Engineer: The target is a bacterial mannose-6-phosphate isomerase-like protein of the cupin superfamily: MHHTSRLAAEFEAIDKYWSPRVIAAANGQYVKIAKVMGDFVWHSHAGEDEFFLVHRGTFVLRYRDGSRTVLKAGDFHVVPRGVEHFPSAPEETWILFVEPAQTKHAGDTETERTRSIEEQTAHLRRETSGIEG

The starting design is a nanobody: QLQLVESGGGLVQAGGSMRLSCAASGTERIIFMGWHRQAPGKQRELVARIMGDYTKYDDSVKGRFTISRDNTKNTVYLQMNSLKVEDTAVYYCAAVPFGAKIIGGGFNYWGQGTQVTVSS

How does it sit?

Analyst: All structures and binding effects here are computed, not measured. Numbering is sequential along each chain, with no antibody scheme. The nanobody mostly meets target loops. In CDR3, V96 rests on target Y17, F98 lies against W18, F40 and R113, and I102 lines D15 through Y17. In CDR1, R29 reaches the backbone of target F40, I31 meets Y17 and W18, and F32 touches M37. In CDR2, R49, M51 and Y54 gather around target P90, while D53 pairs with R62.

Engineer: Does the F98D mutant show enhanced affinity over the start?

Analyst: No, predicted affinity is diminished. The phenylalanine nestles against target W18, F40 and R113, and with aspartate there is no reliable pose. A short, charged group is probably a poor substitute for a ring among aromatic neighbours.

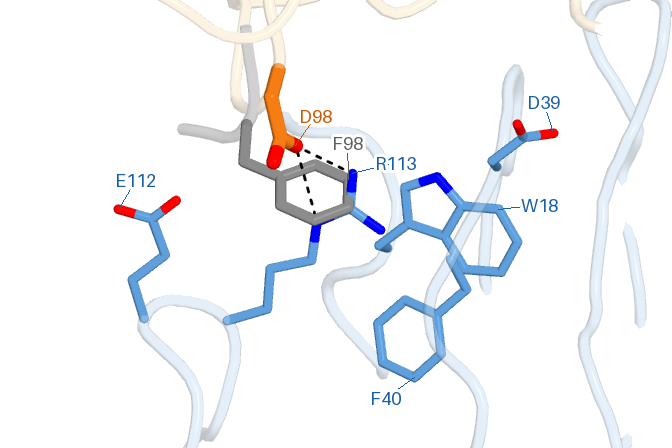
F98D is shown with the old side chain gray, the new one orange, and target W18, D39, F40, E112 and R113 blue. In every panel, a dashed line is a polar contact in that particular model; some don't hold up in repeat predictions, and the text doesn't count them.

Engineer: Does D53E outperform the working design at binding?

Analyst: No, they are predicted to perform alike. Aspartate forms a salt bridge with target R62, and the longer glutamate reaches R68 as well. The added pairing may be offset by the cost of ordering a flexible side chain and stripping away its water. D53 stays.

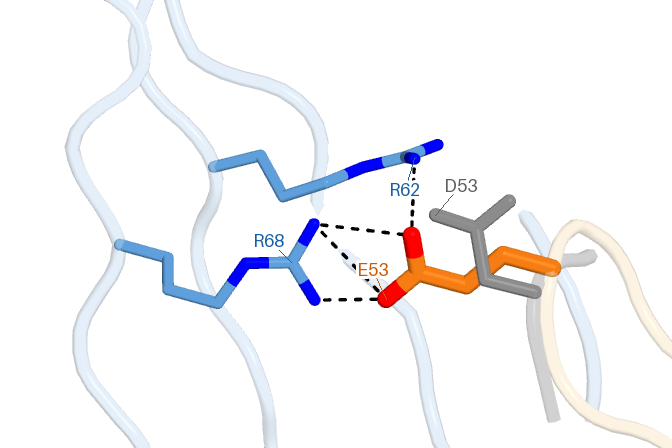
D53E is shown beside target R62 and R68.

Engineer: Does R49Q do anything to binding at all?

Analyst: Yes, it greatly weakens predicted binding. This CDR2 arginine donates a hydrogen bond to the backbone of target P90, and the mutant cannot be placed with confidence. Glutamine can donate hydrogen bonds too, so it may lack the reach or the charge.

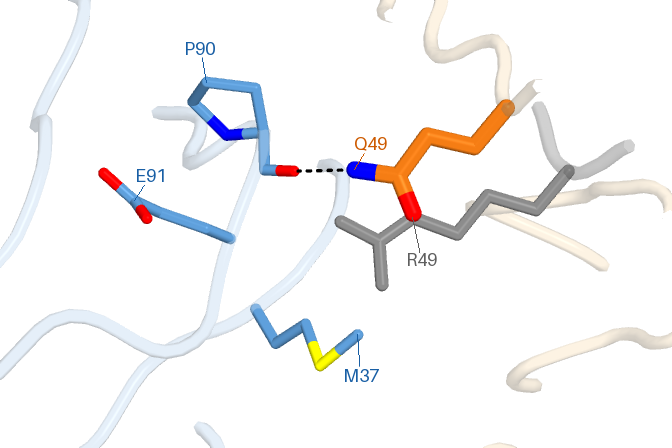
R49Q is shown with target M37, P90 and E91.

Engineer: Does G105K, in CDR3, enhance affinity?

Analyst: No, computed affinity drops. The glycine only grazes target Y17 and E92. Lysine might seem a natural partner for that glutamate, but no dependable pose emerges. Perhaps the loop needs glycine's small size or backbone freedom.

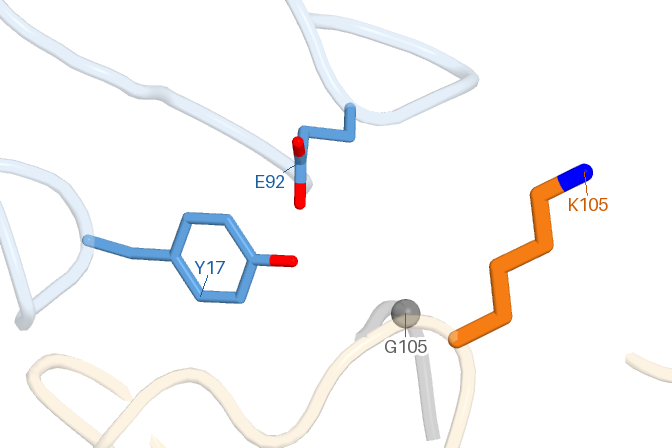
G105K is shown near target Y17 and E92.

Engineer: Does A100G outperform the working design?

Analyst: No, it is predicted to underperform. This CDR3 alanine just brushes target D15, K16 and Y17, and the mutant's placement is uncertain. Such light contact explains little, though glycine could make the loop too mobile.

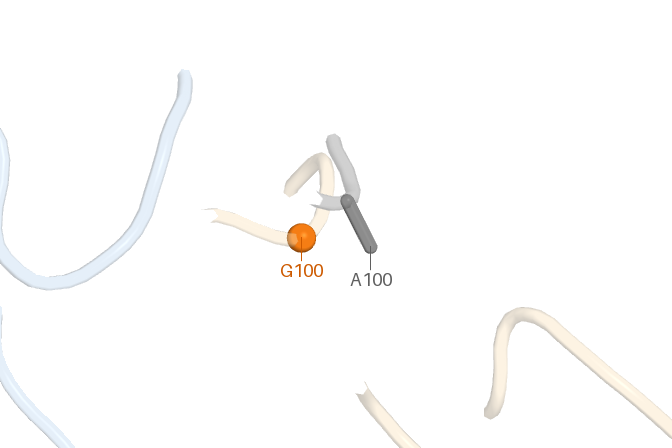
A100G is shown with no target residue close enough to be drawn.

Engineer: Do I31V and M51Y together do anything to binding?

Analyst: Yes, they weaken it sharply in the prediction. Binder I31 lies on target Y17 and W18, and binder M51 on M37, G38 and P90. The double mutant has no convincing pose. Valine may lose hydrophobic contact, or the rigid tyrosine may crowd a surface that methionine bends around, but their effects cannot be separated.

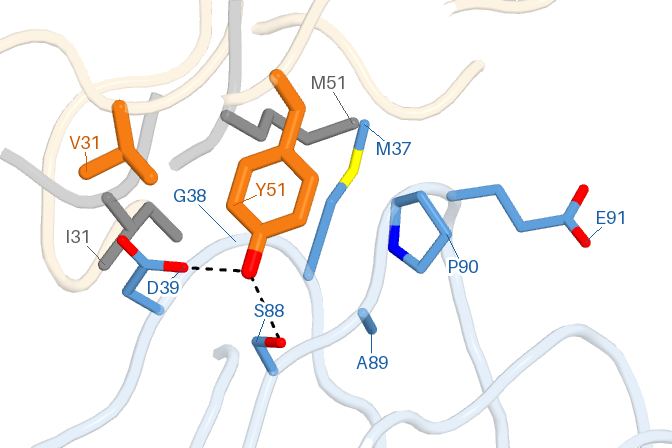
M51Y and I31V are shown with target residues including M37, G38 and P90.

Engineer: Does R29Y show enhanced affinity?

Analyst: No, modelled affinity is lower. The CDR1 arginine hydrogen-bonds to the backbone of target F40 and leans on V41, whereas the tyrosine mutant finds no clear placement. A stiff ring probably cannot present a donor as arginine's flexible chain does.

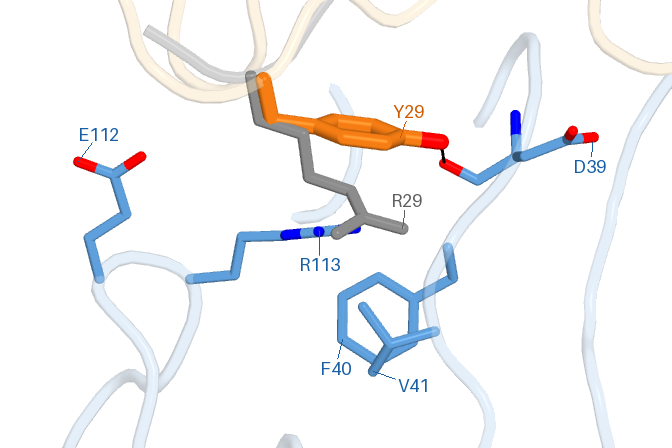
R29Y is shown with target D39, F40, V41, E112 and R113.

Engineer: Does D53R outperform the working design?

Analyst: No, predicted binding is about the same. The salt bridge gives way to an arginine lying against target R62, positive beside positive. Binder R29 gains a salt bridge with target E112, and binder Y54 gains contact with A89. Meanwhile, hydrogen bonds from binder R29, G52 and Y54 to target F40, D39 and R68, respectively, disappear. These shifts may cancel, or the original salt bridge may be worth little. The start remains the working design.

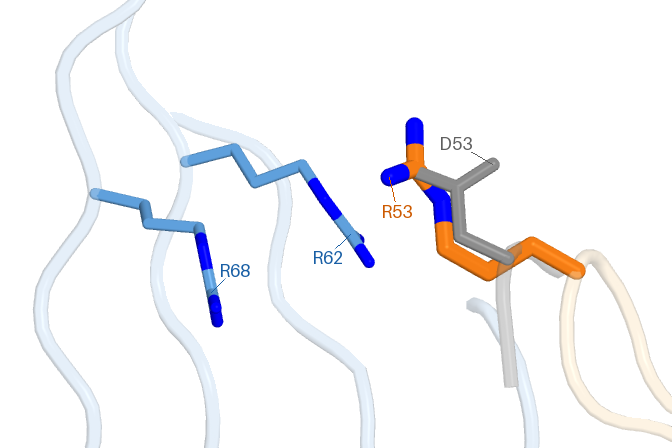
D53R is shown beside target R62 and R68.

Engineer: Does R29Q with I102L change binding at all?

Analyst: Yes, it is expected to be much weaker. Binder R29 bonds to the backbone of target F40, while binder I102 pairs backbone to backbone with target D15 and fits against D15, K16, Y17 and K35. The mutant has no trustworthy pose. Glutamine shortens the reach and leucine moves the side chain's branch point, so either could be responsible.

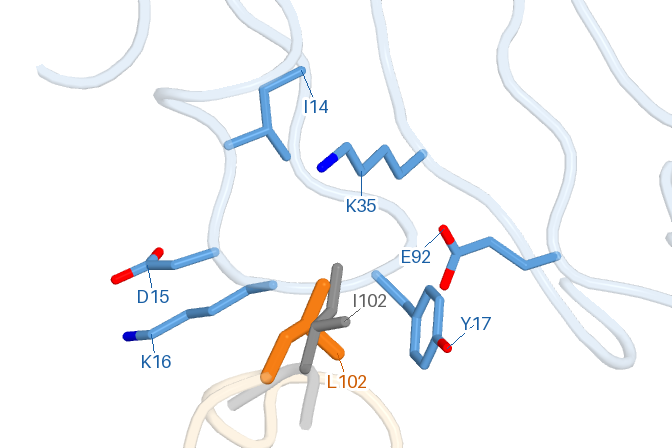
I102L is shown with the mutant laid onto the earlier design's pose, among target I14, D15, K16, Y17, K35 and E92.

Engineer: Does F32V with Y54W show enhanced affinity?

Analyst: Yes, predicted affinity is enhanced, and this becomes the working design. Valine keeps the phenylalanine's contact with target M37. Tryptophan still covers target V60 and P90 but gives up tyrosine's hydrogen bond to R68. Target D39 also loses its bond to binder G52 and gains one, through its backbone, from binder R29. The broader ring may suit the nonpolar patch, though neither mutation can be credited alone.

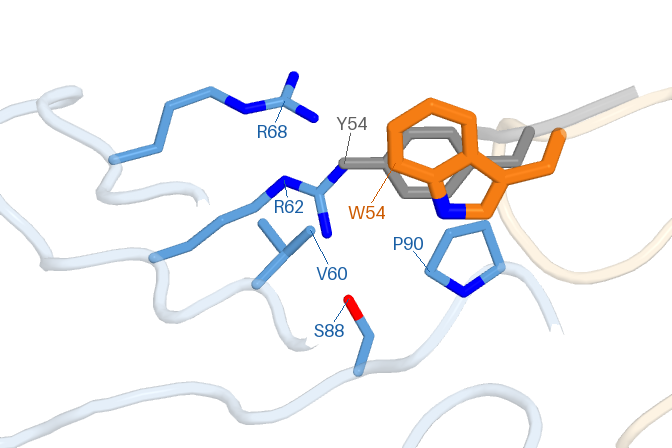
Y54W is shown with target V60, R62, R68, S88 and P90.

Engineer: Does R29K with I102L outperform that design?

Analyst: No, it is predicted to fall far short. Binder R29 now bonds to the backbones of target D39 and F40, and binder I102 still lines D15 through Y17. The mutant cannot be reliably positioned. Keeping the charge at one site and the hydrophobicity at the other seems insufficient. Arginine's forked head, isoleucine's shape or both may matter.

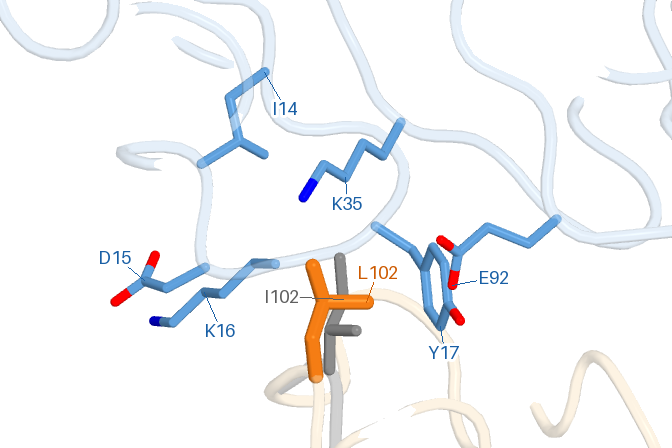
I102L is shown among target I14, D15, K16, Y17, K35 and E92.

Engineer: Do R29Y and K101D together affect binding?

Analyst: Yes, computed binding weakens greatly, with no settled pose. Tyrosine removes the arginine that bonds to target D39 and F40. Binder K101, in CDR3, only skims target D15 and K16, but an aspartate there might repel D15. R29Y alone is already unfavorable in the starting design, and the changed background leaves K101D's share uncertain.

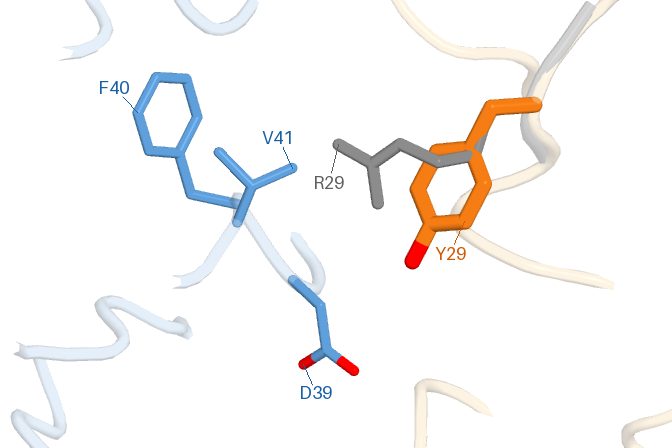
R29Y is shown with the mutant laid onto the earlier design's pose, beside target D39, F40 and V41.

Engineer: Does D53Q enhance affinity over the working design?

Analyst: Yes, predicted affinity rises, and the mutation is kept. The salt bridge to target R62 goes, and glutamine makes only glancing contact with R62, R68 and S88. The contacts do not explain the gain. Since glutamate and arginine each match aspartate in the starting design, a neutral group may simply be cheaper to hold here, perhaps especially beside binder W54.

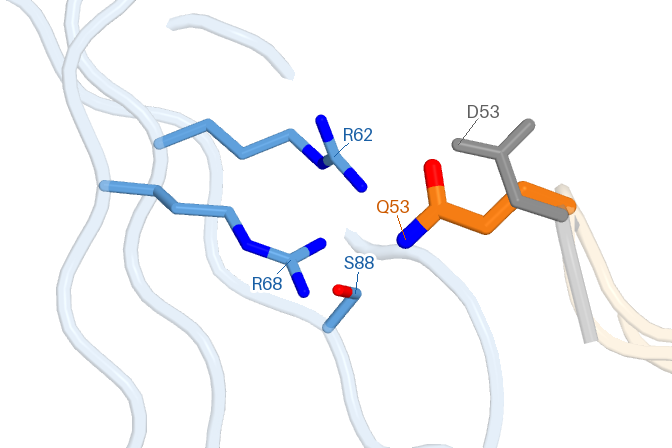
D53Q is shown with target R62, R68 and S88.

Engineer: Does A100Y outperform the updated design?

Analyst: No, it is predicted to underperform by a wide margin. The alanine's backbone now hydrogen-bonds to that of target Y17, and with tyrosine no credible pose appears. Given that glycine also loses, alanine may be small enough to fit while still steadying the loop.

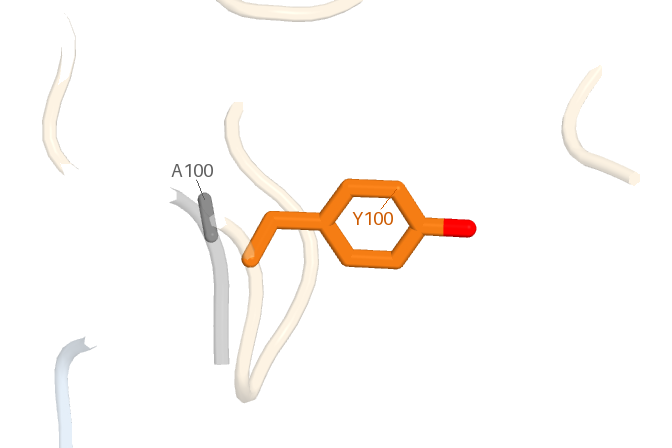
A100Y is shown with no target residue near enough to be drawn.

Engineer: Does M51V do anything to binding?

Analyst: Yes, it strengthens predicted binding and joins the working design. Valine keeps methionine's contacts with target M37 and P90 but lets go of G38. Binder V32 picks up contact with M37 again, and binder R29 comes near the like-charged target R113. A compact hydrophobic side chain may seat more easily here, which would also fit the loss with the M51Y double mutant.

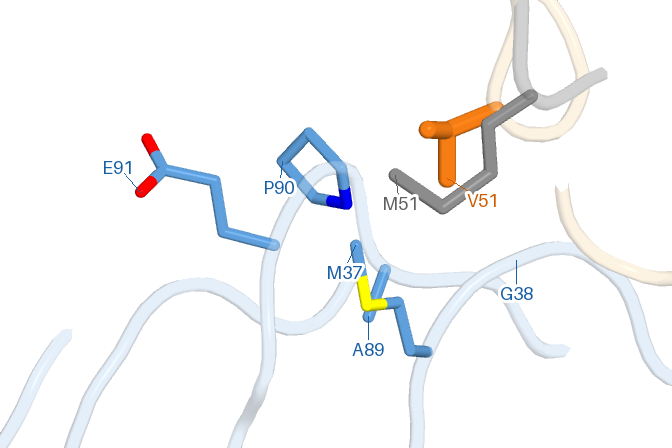
M51V is shown with target M37, G38, A89, P90 and E91.

Engineer: Which design is best overall?

Analyst: The one carrying F32V, M51V, D53Q and Y54W. It is predicted to bind far better than the start, with a confidently modelled interface. Its sequence is: QLQLVESGGGLVQAGGSMRLSCAASGTERIIVMGWHRQAPGKQRELVARIVGQWTKYDDSVKGRFTISRDNTKNTVYLQMNSLKVEDTAVYYCAAVPFGAKIIGGGFNYWGQGTQVTVSS

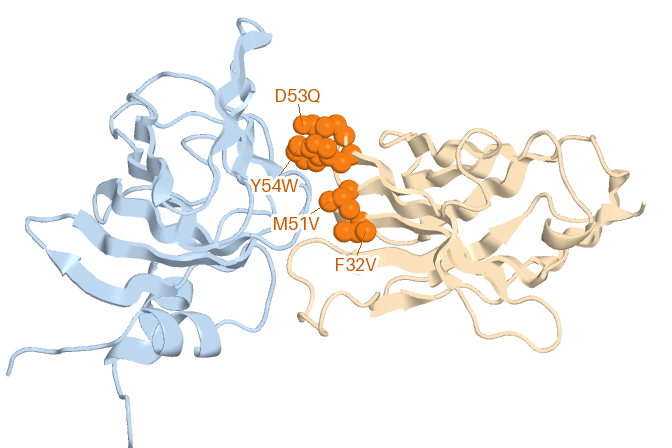
The final complex is shown with the target pale blue, the binder pale orange, and the side chains changed by F32V, M51V, D53Q and Y54W as orange spheres.

Engineer: What does this target want from a binder?

Analyst: The predictions favor well-fitted hydrophobic side chains and hydrogen bonds to the backbone of the target's loops. In CDR3, that means aromatic F98 against target W18, F40 and R113, V96 on Y17, and A100 and I102 pairing with the backbones of Y17 and D15. Aliphatic side chains at binder positions 31, 32 and 51 surround target M37, and a broad ring at 54 covers V60 and S88 through P90, although V32 and W54 are supported only as a pair. Arginine is preferred at binder positions 29 and 49, and neutral glutamine at 53, where an added salt bridge brings no predicted gain.

The predictions argue against aspartate at binder position 98, glycine or tyrosine at 100, lysine at 105, glutamine at 49 and tyrosine at 29. I31V, M51Y, K101D, I102L, R29Q and R29K also call for caution, though each appears only in double mutants.